Sequence changes at the interface between a nanobody and an archaeal helix-turn-helix domain

Target, an HTH domain-containing protein from Halovenus: MSEHGRETTYGLEDVTAVFEAREDYAEPLTATEVADELGCSRRTALNKLHDLESETDLTSKTVGARSRVWWIPVHV
Starting nanobody: QVQLVESGGGLVQAGGSLRLSCAASGRAFGLAITGWFRQAPGKEREFVAAIILNDGSTYYADSVKGRFTISRDNAKNTVYLQMNSLKPEDTAVYYCAAAVLLSKDFTGPSGYSYWGQGTQVTVSS

Structure prediction before any mutation:
Amino acid sequence: MSEHGRETTYGLEDVTAVFEAREDYAEPLTATEVADELGCSRRTALNKLHDLESETDLTSKTVGARSRVWWIPVHV
Amino acid sequence: QVQLVESGGGLVQAGGSLRLSCAASGRAFGLAITGWFRQAPGKEREFVAAIILNDGSTYYADSVKGRFTISRDNAKNTVYLQMNSLKPEDTAVYYCAAAVLLSKDFTGPSGYSYWGQGTQVTVSS
Repeated sequence: MSEHGRETTYGLEDVTAVFEAREDYAEPLTATEVADELGCSRRTALNKLHDLESETDLTSKTVGARSRVWWIPVHV
Repeated sequence: QVQLVESGGGLVQAGGSLRLSCAASGRAFGLAITGWFRQAPGKEREFVAAIILNDGSTYYADSVKGRFTISRDNAKNTVYLQMNSLKPEDTAVYYCAAAVLLSKDFTGPSGYSYWGQGTQVTVSS
């Protein structure tokens, strides 16, 4: 269940787990896709994605005019 | 998910050597880092060593530098900790840890998502 203003309810481990649940860890995800998996607002997911990117090697890129995607980088 | 299994712990006299192994299974291909932590009775879990898997860079706590060597066998998804010149102060439960995202602070346990059950190392005088 998702509610507005639940930004502080989710830790960085919860966001990381969304990516780890993918069949391919490097699958790019939008903030909306992460929010859907967590059951939170897009704003909350976006804030946590920025936090995780600042603390880890999580990577992002702007796609098209207005979309941003995040992924776990390949470690070869 | 990733499962980690440690082995190689035991009882050894001071000055002796042991080699710990950490075997990773499951989706281990995606691991960015594997490290070793240890916890003595009544103390916090402390960083021992880590290896960054894409370039093989290694890092050590000051207390073990020059005595311990971390290495990886990519073919077996196994990381080793060679412990030489062991001291009674090295007595602890040793934990293997790993993560798919490389934390900027990988000397802390919070940077790791997967943990083994631990293996006891006891160094007698």

The target sequence may be one domain of a longer protein; helix-turn-helix domains are best known for binding DNA. The site studied here combines helix residues (Thr16, Glu20, Ala21, Leu52, Ser54 and Glu55) with loop residues (Arg22, Glu23, Asp24, Tyr25, Thr56, Asp57, Leu58, Ile72 and His75). It therefore offers a greasy patch around Leu52, Leu58 and Ile72, bordered by several acidic side chains.

In the starting design, the binder's CDR1 and CDR3 supply most of the contacts. Arg27 reaches the target loop at 22 to 25, Leu101 fills the greasy patch, Leu102 pairs with Asp57 through its backbone, and Lys104 sits by Ser54 and Glu55. All structures and all changes in binding described here come from a structure prediction model's own confidence in the interface; nothing was tested in the laboratory.

1. The first step combines three mutations, Asn54Val/Lys104Val/Ser113Pro, and the result is a poorer predicted binder. Lys104, in CDR3, had hydrogen-bonded through its side chain to the backbone of target Ser54 and lain against Ser54 and Glu55. Val104 keeps the backbone pairing with Glu55 but loses the side-chain bond. Residues 54 and 113 made only slight contacts before, and Val100 also loses a backbone hydrogen bond to His75. Loss of a positive charge beside acidic Glu55 may contribute, but the three changes cannot be separated. The starting design stays in place.

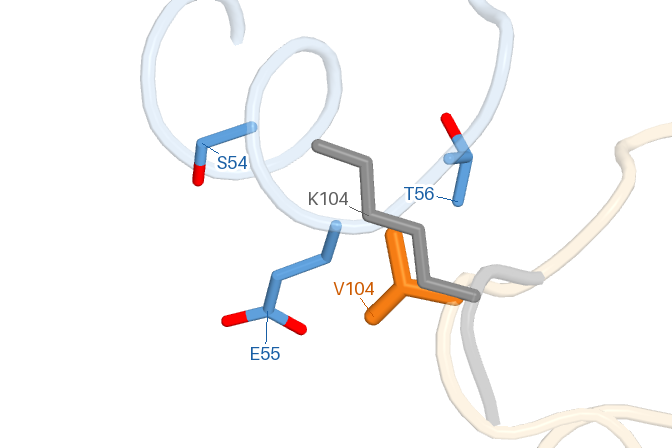
Close-up of Lys104Val in the binder, old side chain gray and new one orange, with target residues Ser54, Glu55 and Thr56 in blue. These views use one predicted model apiece and draw its polar contacts as dashes; some don't hold up in repeat predictions, and the text doesn't count them.

2. Next comes Leu101Val, a single mutation in CDR3, and computed binding goes down. Leu101 rests against target residues Thr16, Leu52, Thr56, Leu58 and Ile72. The model gives no reliable placement for Val101, so its contacts cannot be compared. Valine is also greasy but shorter, and probably fills this patch less well.

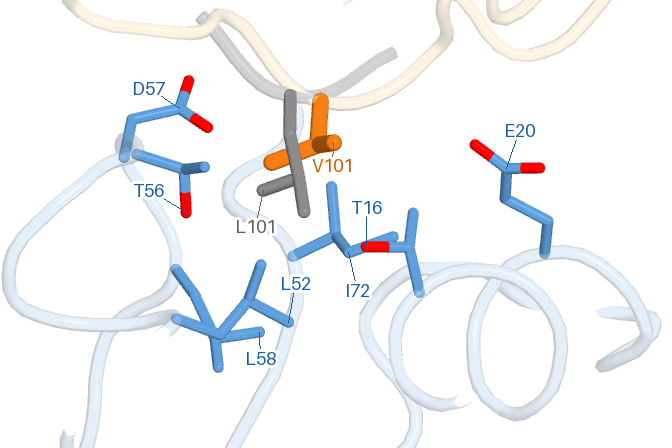
Close-up of Leu101Val in the binder, with target residues Thr16, Glu20, Leu52, Thr56, Asp57, Leu58 and Ile72.

3. At the same position, Leu101Phe makes the side chain larger and aromatic. Predicted affinity falls here too, and the starting design is retained. Again the variant is not placed with confidence, so which contacts survive is unknown. Phenylalanine is greasy enough for the surroundings, which suggests that size or shape, rather than polarity, is the difficulty.

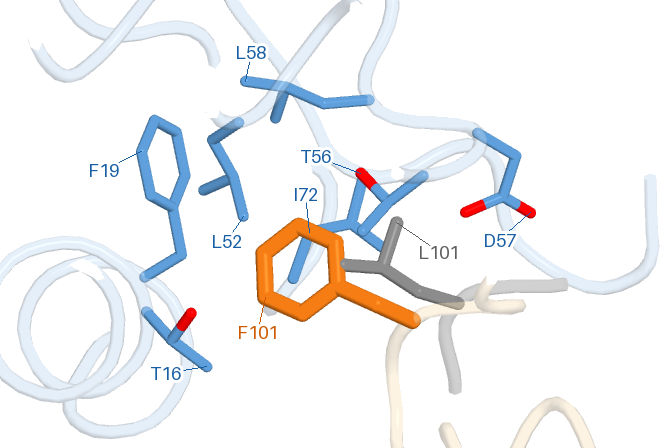
Close-up of Leu101Phe in the binder, with target residues Thr16, Phe19, Leu52, Thr56, Asp57, Leu58 and Ile72.

4. Val100Ala trims the neighbouring CDR3 residue, and the modelled interface improves. Val100 had touched Glu20 and Tyr25 and made a backbone hydrogen bond to His75; Ala100 keeps only the contact with Tyr25. Tyr114 of the binder also loses its hydrogen bond to Glu20. The contact list, which shrinks, does not account for the gain, though a smaller side chain may simply sit more easily near charged Glu20. Ala100 is carried forward in the best design so far.

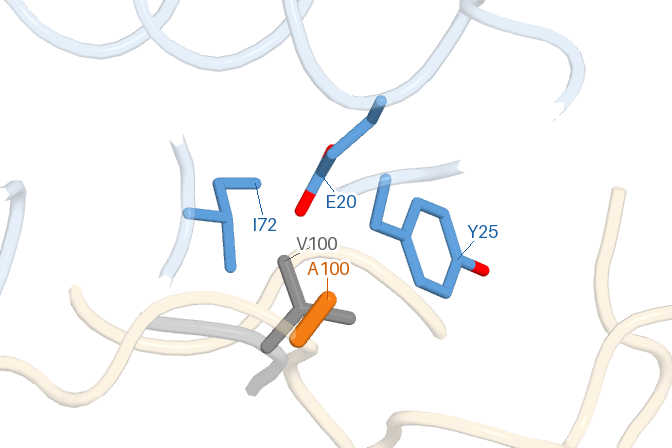
Close-up of Val100Ala in the binder, with target residues Glu20, Tyr25 and Ile72.

5. Three mutations arrive together on that design: Arg27Lys/Ala32Val/Leu102Asp. They are predicted to be strongly deleterious. Before the change, the Arg27 side chain hydrogen-bonds to the backbone of Glu20 and Arg22, Ala32 touches His75, and Leu102 bonds to Asp57 through its backbone. None of the three new residues has a dependable position in the model. Asp102 would bring a negative charge close to the target's Asp57, a likely source of repulsion, but the share of each mutation is unknown. None is kept.

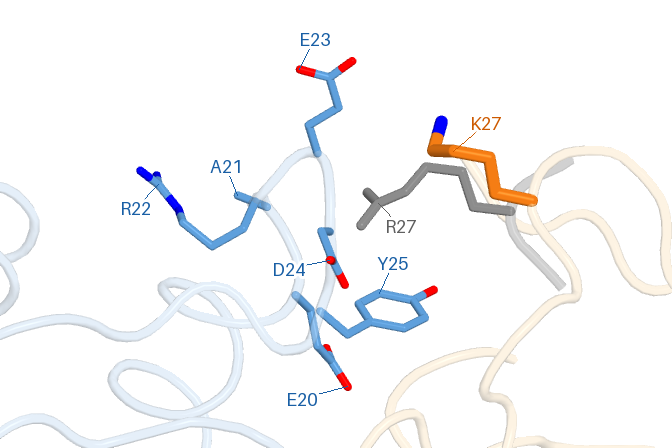
Close-up of Arg27Lys in the binder, the variant laid onto the earlier design's pose, with target residues Glu20, Ala21, Arg22, Glu23, Asp24 and Tyr25.

6. The step Phe29Ser/Asn54Ser/Ser103Ala touches CDR1, CDR2 and CDR3 at once. Computed binding goes up, and all three mutations join the best design so far. Phe29 had only brushed Tyr25, and Ser29 has no steady contact. Asn54 had hydrogen-bonded to His75 and lain against His75 and Val76; Ser54 holds neither contact steadily. Residue 103 stays at the edge of Glu55 and Thr56 throughout. These contacts do not explain the improvement, and nothing shows which mutation brings it.

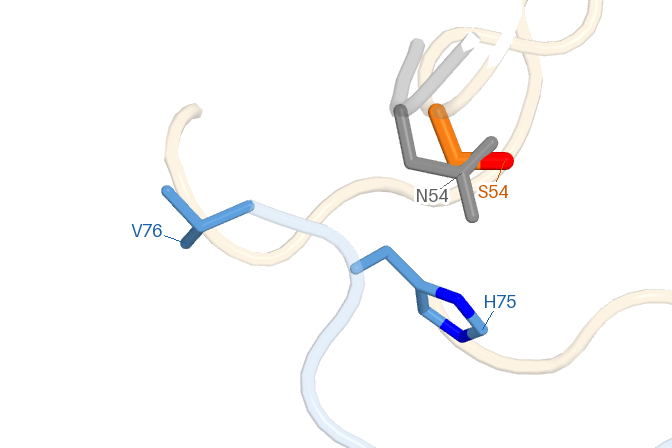
Close-up of Asn54Ser in the binder, with target residues His75 and Val76.

7. Leu101Ser returns to the greasy patch with a small, polar side chain. Predicted affinity falls sharply. Leu101 now touches Asp57 as well as Thr16, Leu52, Thr56, Leu58 and Ile72, whereas Ser101 cannot be placed with confidence. Serine probably offers too little greasy surface to cover Leu52, Leu58 and Ile72. Leu101 remains.

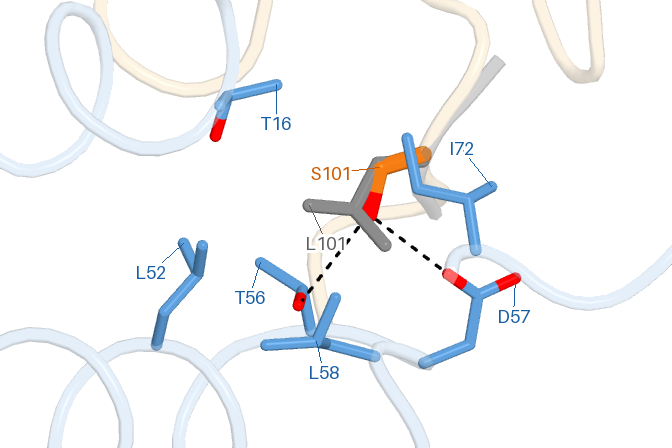
Close-up of Leu101Ser in the binder, with target residues Thr16, Leu52, Thr56, Asp57, Leu58 and Ile72.

8. With Ala32Arg, a small CDR1 residue becomes long and positively charged; the variant is a poorer predicted binder. Ala32 simply rests on His75. Arg32 gains a salt bridge with Asp57, hydrogen bonds to His75 and to the backbone of Pro73, and contact with both Pro73 and His75. Meanwhile Ala100 loses a backbone hydrogen bond to His75, and Leu101 loses its contact with Asp57. The larger side chain may disturb these neighbours, at a cost its own new bonds do not repay. Ala32 is retained.

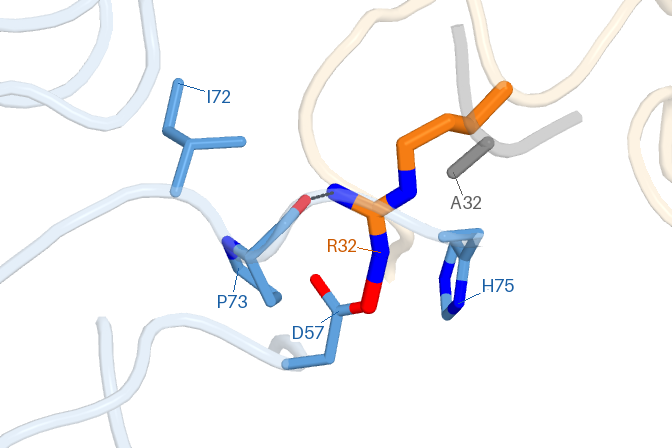
Close-up of Ala32Arg in the binder, with target residues Asp57, Ile72, Pro73 and His75.

9. Arg27Gln replaces a charged CDR1 side chain with a shorter, neutral one, and it is predicted to be beneficial. Arg27 hydrogen-bonds to the backbone of Glu20, Arg22 and Glu23 and lies against Tyr25. Gln27 gives up the bond to Glu20 but keeps the rest, while Ser54 settles against His75. Glutamine is still polar enough to serve the exposed backbone, which fits the contacts it keeps; why it should surpass arginine is not evident from them. Gln27 enters the best design so far.

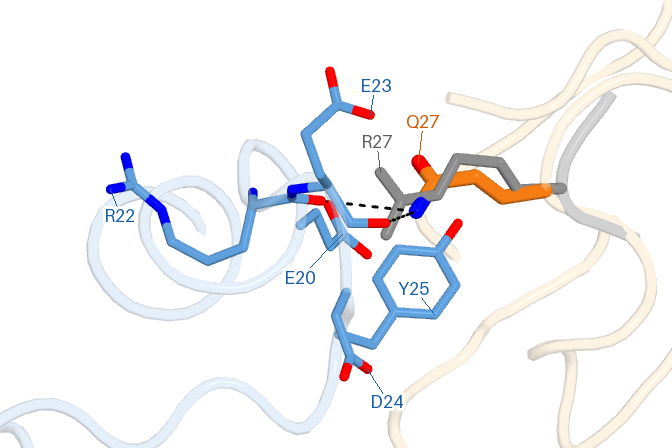
Close-up of Arg27Gln in the binder, with target residues Glu20, Arg22, Glu23, Asp24 and Tyr25.

10. Three positions become glycine in Ser54Gly/Leu102Gly/Ser113Gly, and the modelled interface deteriorates badly. Gly54 loses the contact with His75, and Gly113 loses a side-chain hydrogen bond to Glu20. Gly102 nevertheless keeps both kinds of backbone bond to Asp57, and Ala100 gains a contact with Glu20. Glycine's extra flexibility may make the loops harder to hold in shape, but the mutations are not tested separately. The design is unchanged.

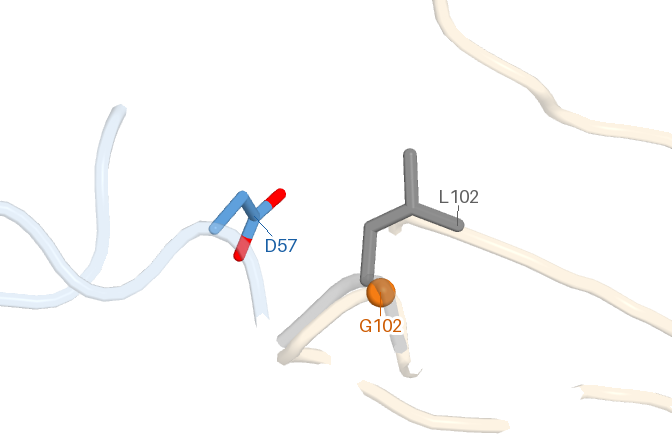
Close-up of Leu102Gly in the binder, with target residue Asp57.

11. Ala100Glu places an acidic side chain in the middle of the CDR3 contact, and computed binding drops steeply. Ala100 lies against Tyr25 and Ile72. Glu100 keeps both contacts but also comes up against Glu20, where two negative charges probably repel. Two hydrogen bonds disappear nearby: that of Gln27 to the Arg22 backbone and that of Tyr114 to Tyr25. Ala100 stays.

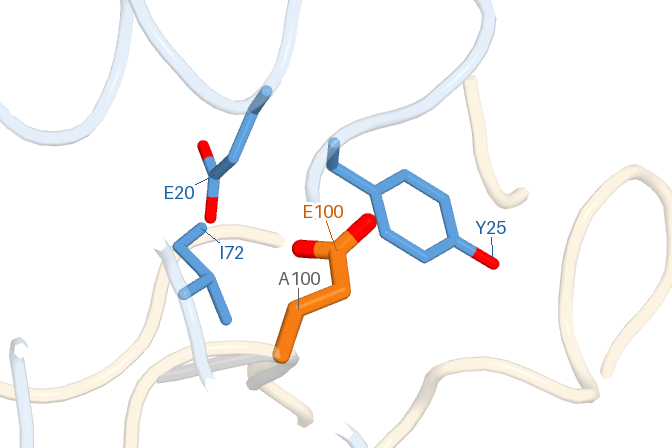
Close-up of Ala100Glu in the binder, with target residues Glu20, Tyr25 and Ile72.

12. In the combination Gln27Lys/Leu102Tyr/Ser113Lys, two positions gain a positive charge and one an aromatic ring. The result is a far poorer predicted binder. At stake are the hydrogen bonds of Gln27 to the backbone of Arg22 and Glu23, the backbone bonds of Leu102 to Asp57, and the bond from Ser113 to Glu20. The model settles on no trustworthy position for any of the replacements, so the contacts offer no explanation and no single mutation can be blamed. All three are dropped.

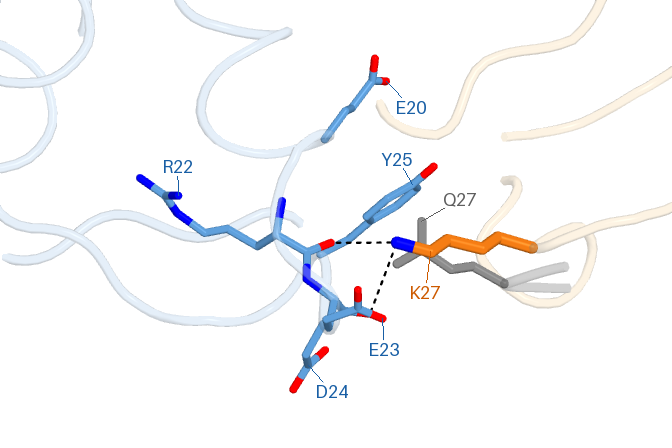
Close-up of Gln27Lys in the binder, with target residues Glu20, Arg22, Glu23, Asp24 and Tyr25.

13. Ser113Ile is tested alone, and predicted affinity falls by a wide margin. Ser113 hydrogen-bonds to Glu20 through its side chain; Ile113 instead lies against Thr16 and Glu20. New hydrogen bonds to Glu20 appear from the backbones of Ala100 and Leu101, and from Tyr114, yet they do not rescue the prediction. A bulky, greasy side chain is probably a poor partner for a charged glutamate. Ser113 is kept.

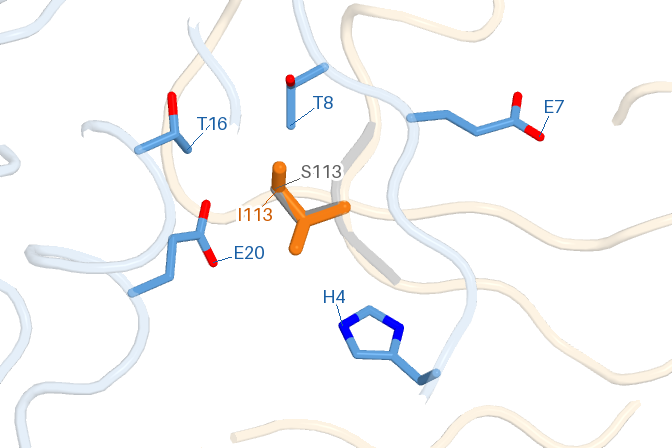
Close-up of Ser113Ile, the old binder laid onto the new pose, with target residues His4, Glu7, Thr8, Thr16 and Glu20.

14. Leu101Val is tried again, now on the improved design, and once more it is predicted to be deleterious. This time the model places the side chain. Val101 keeps contact with Thr56, Asp57, Leu58 and Ile72 but no longer reaches Thr16 or Leu52. That fits the inference that valine is too short to fill the patch. Leucine remains.

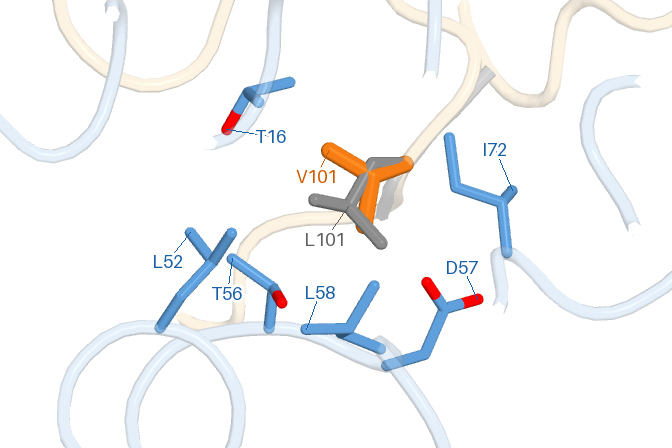
Close-up of Leu101Val in the improved binder, with target residues Thr16, Leu52, Thr56, Asp57, Leu58 and Ile72.

15. Lys104Arg exchanges one positively charged side chain for another, and the prediction is neutral. Lys104 hydrogen-bonds to the Ser54 backbone; Arg104 does so too, and adds bonds to the backbone of Glu53 and Thr56. The backbone pairing with Glu55 is unchanged. The shared positive charge near Glu55 may be what matters most, since the extra bonds bring no computed gain. Lys104 is retained.

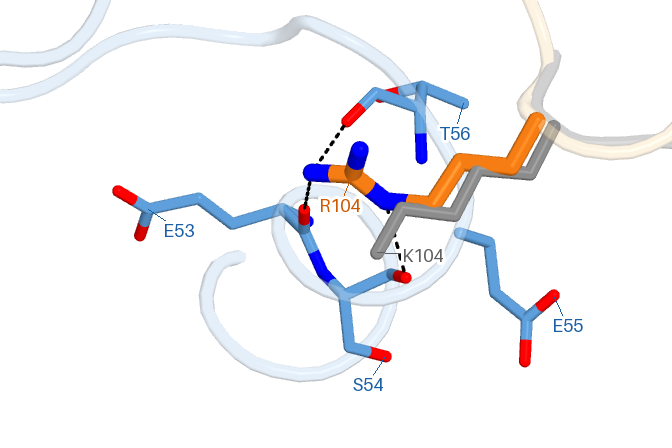
Close-up of Lys104Arg in the binder, with target residues Glu53, Ser54, Glu55 and Thr56.

16. Gln27Glu/Leu102Phe/Lys104Arg joins that last mutation to two others, and the modelled interface worsens greatly. Glu27 still touches Tyr25 but loses its hydrogen bonds to the backbone of Arg22 and Glu23. Phe102 keeps the backbone bonds to Asp57, and Arg104 still bonds to the backbone of Ser54 and Thr56. As Arg104 alone is neutral, suspicion falls on the other two mutations or on the combination; a negative charge at position 27, near Glu23, is one plausible cause. The best design so far does not change.

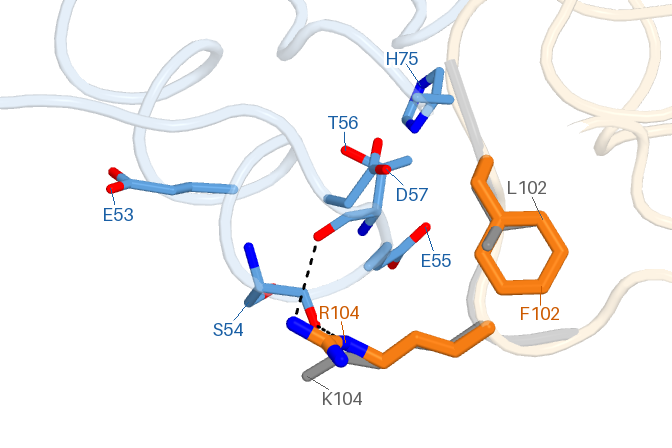
Close-up of Lys104Arg and Leu102Phe in the binder, with target residues Glu53, Ser54, Glu55, Thr56, Asp57 and His75.

17. Gln27Trp puts a large aromatic side chain in CDR1, and it is predicted to be strongly deleterious. Trp27 keeps the contact with Tyr25 but loses both hydrogen bonds to the backbone of Arg22 and Glu23. Aromatic surface against Tyr25 apparently cannot replace the polar contacts that glutamine makes. Gln27 stays.

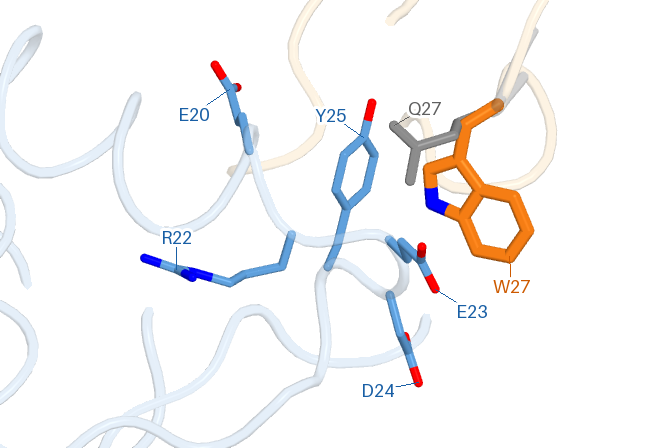
Close-up of Gln27Trp in the binder, with target residues Glu20, Arg22, Glu23, Asp24 and Tyr25.

The best design overall is therefore the one reached at step 9. It carries Arg27Gln, Phe29Ser, Asn54Ser, Val100Ala and Ser103Ala, and is a far better predicted binder than the starting nanobody.

Final nanobody: QVQLVESGGGLVQAGGSLRLSCAASGQASGLAITGWFRQAPGKEREFVAAIILSDGSTYYADSVKGRFTISRDNAKNTVYLQMNSLKPEDTAVYYCAAAALLAKDFTGPSGYSYWGQGTQVTVSS

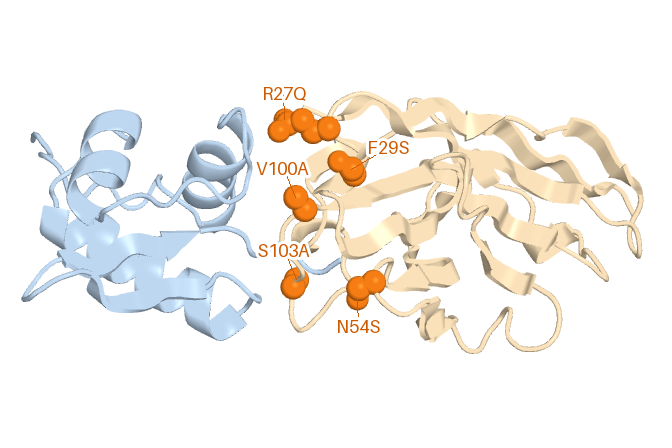
The whole final complex, target in pale blue and binder in pale orange, with the side chains that differ from the start as orange spheres.

What the predictions favor at this site is a closely fitted CDR3 supported by a polar CDR1 contact. Position 101 carries the greasy contact and calls for leucine: valine, phenylalanine and serine all lower the prediction, serine most. Position 100 should be small, as alanine improves on valine, and an acidic side chain beside Glu20 should be avoided.

At position 27, glutamine is preferred to arginine, and tryptophan is strongly disfavored. Lysine and glutamate also fail there, but only in combinations. Position 104 accepts lysine or arginine equally; valine appears only in a losing group, so the need for positive charge is likely rather than shown. Position 113 favors a small polar serine that can bond to Glu20, and isoleucine is a poor substitute.

Position 102 meets Asp57 through its backbone. Every replacement there came with other mutations and lost, so keeping leucine is the cautious choice. At position 32, small alanine is favored over arginine, even though arginine makes more bonds. That is the broader lesson: added contacts do not guarantee a better predicted binder, and fit and compatible charge deserve equal attention.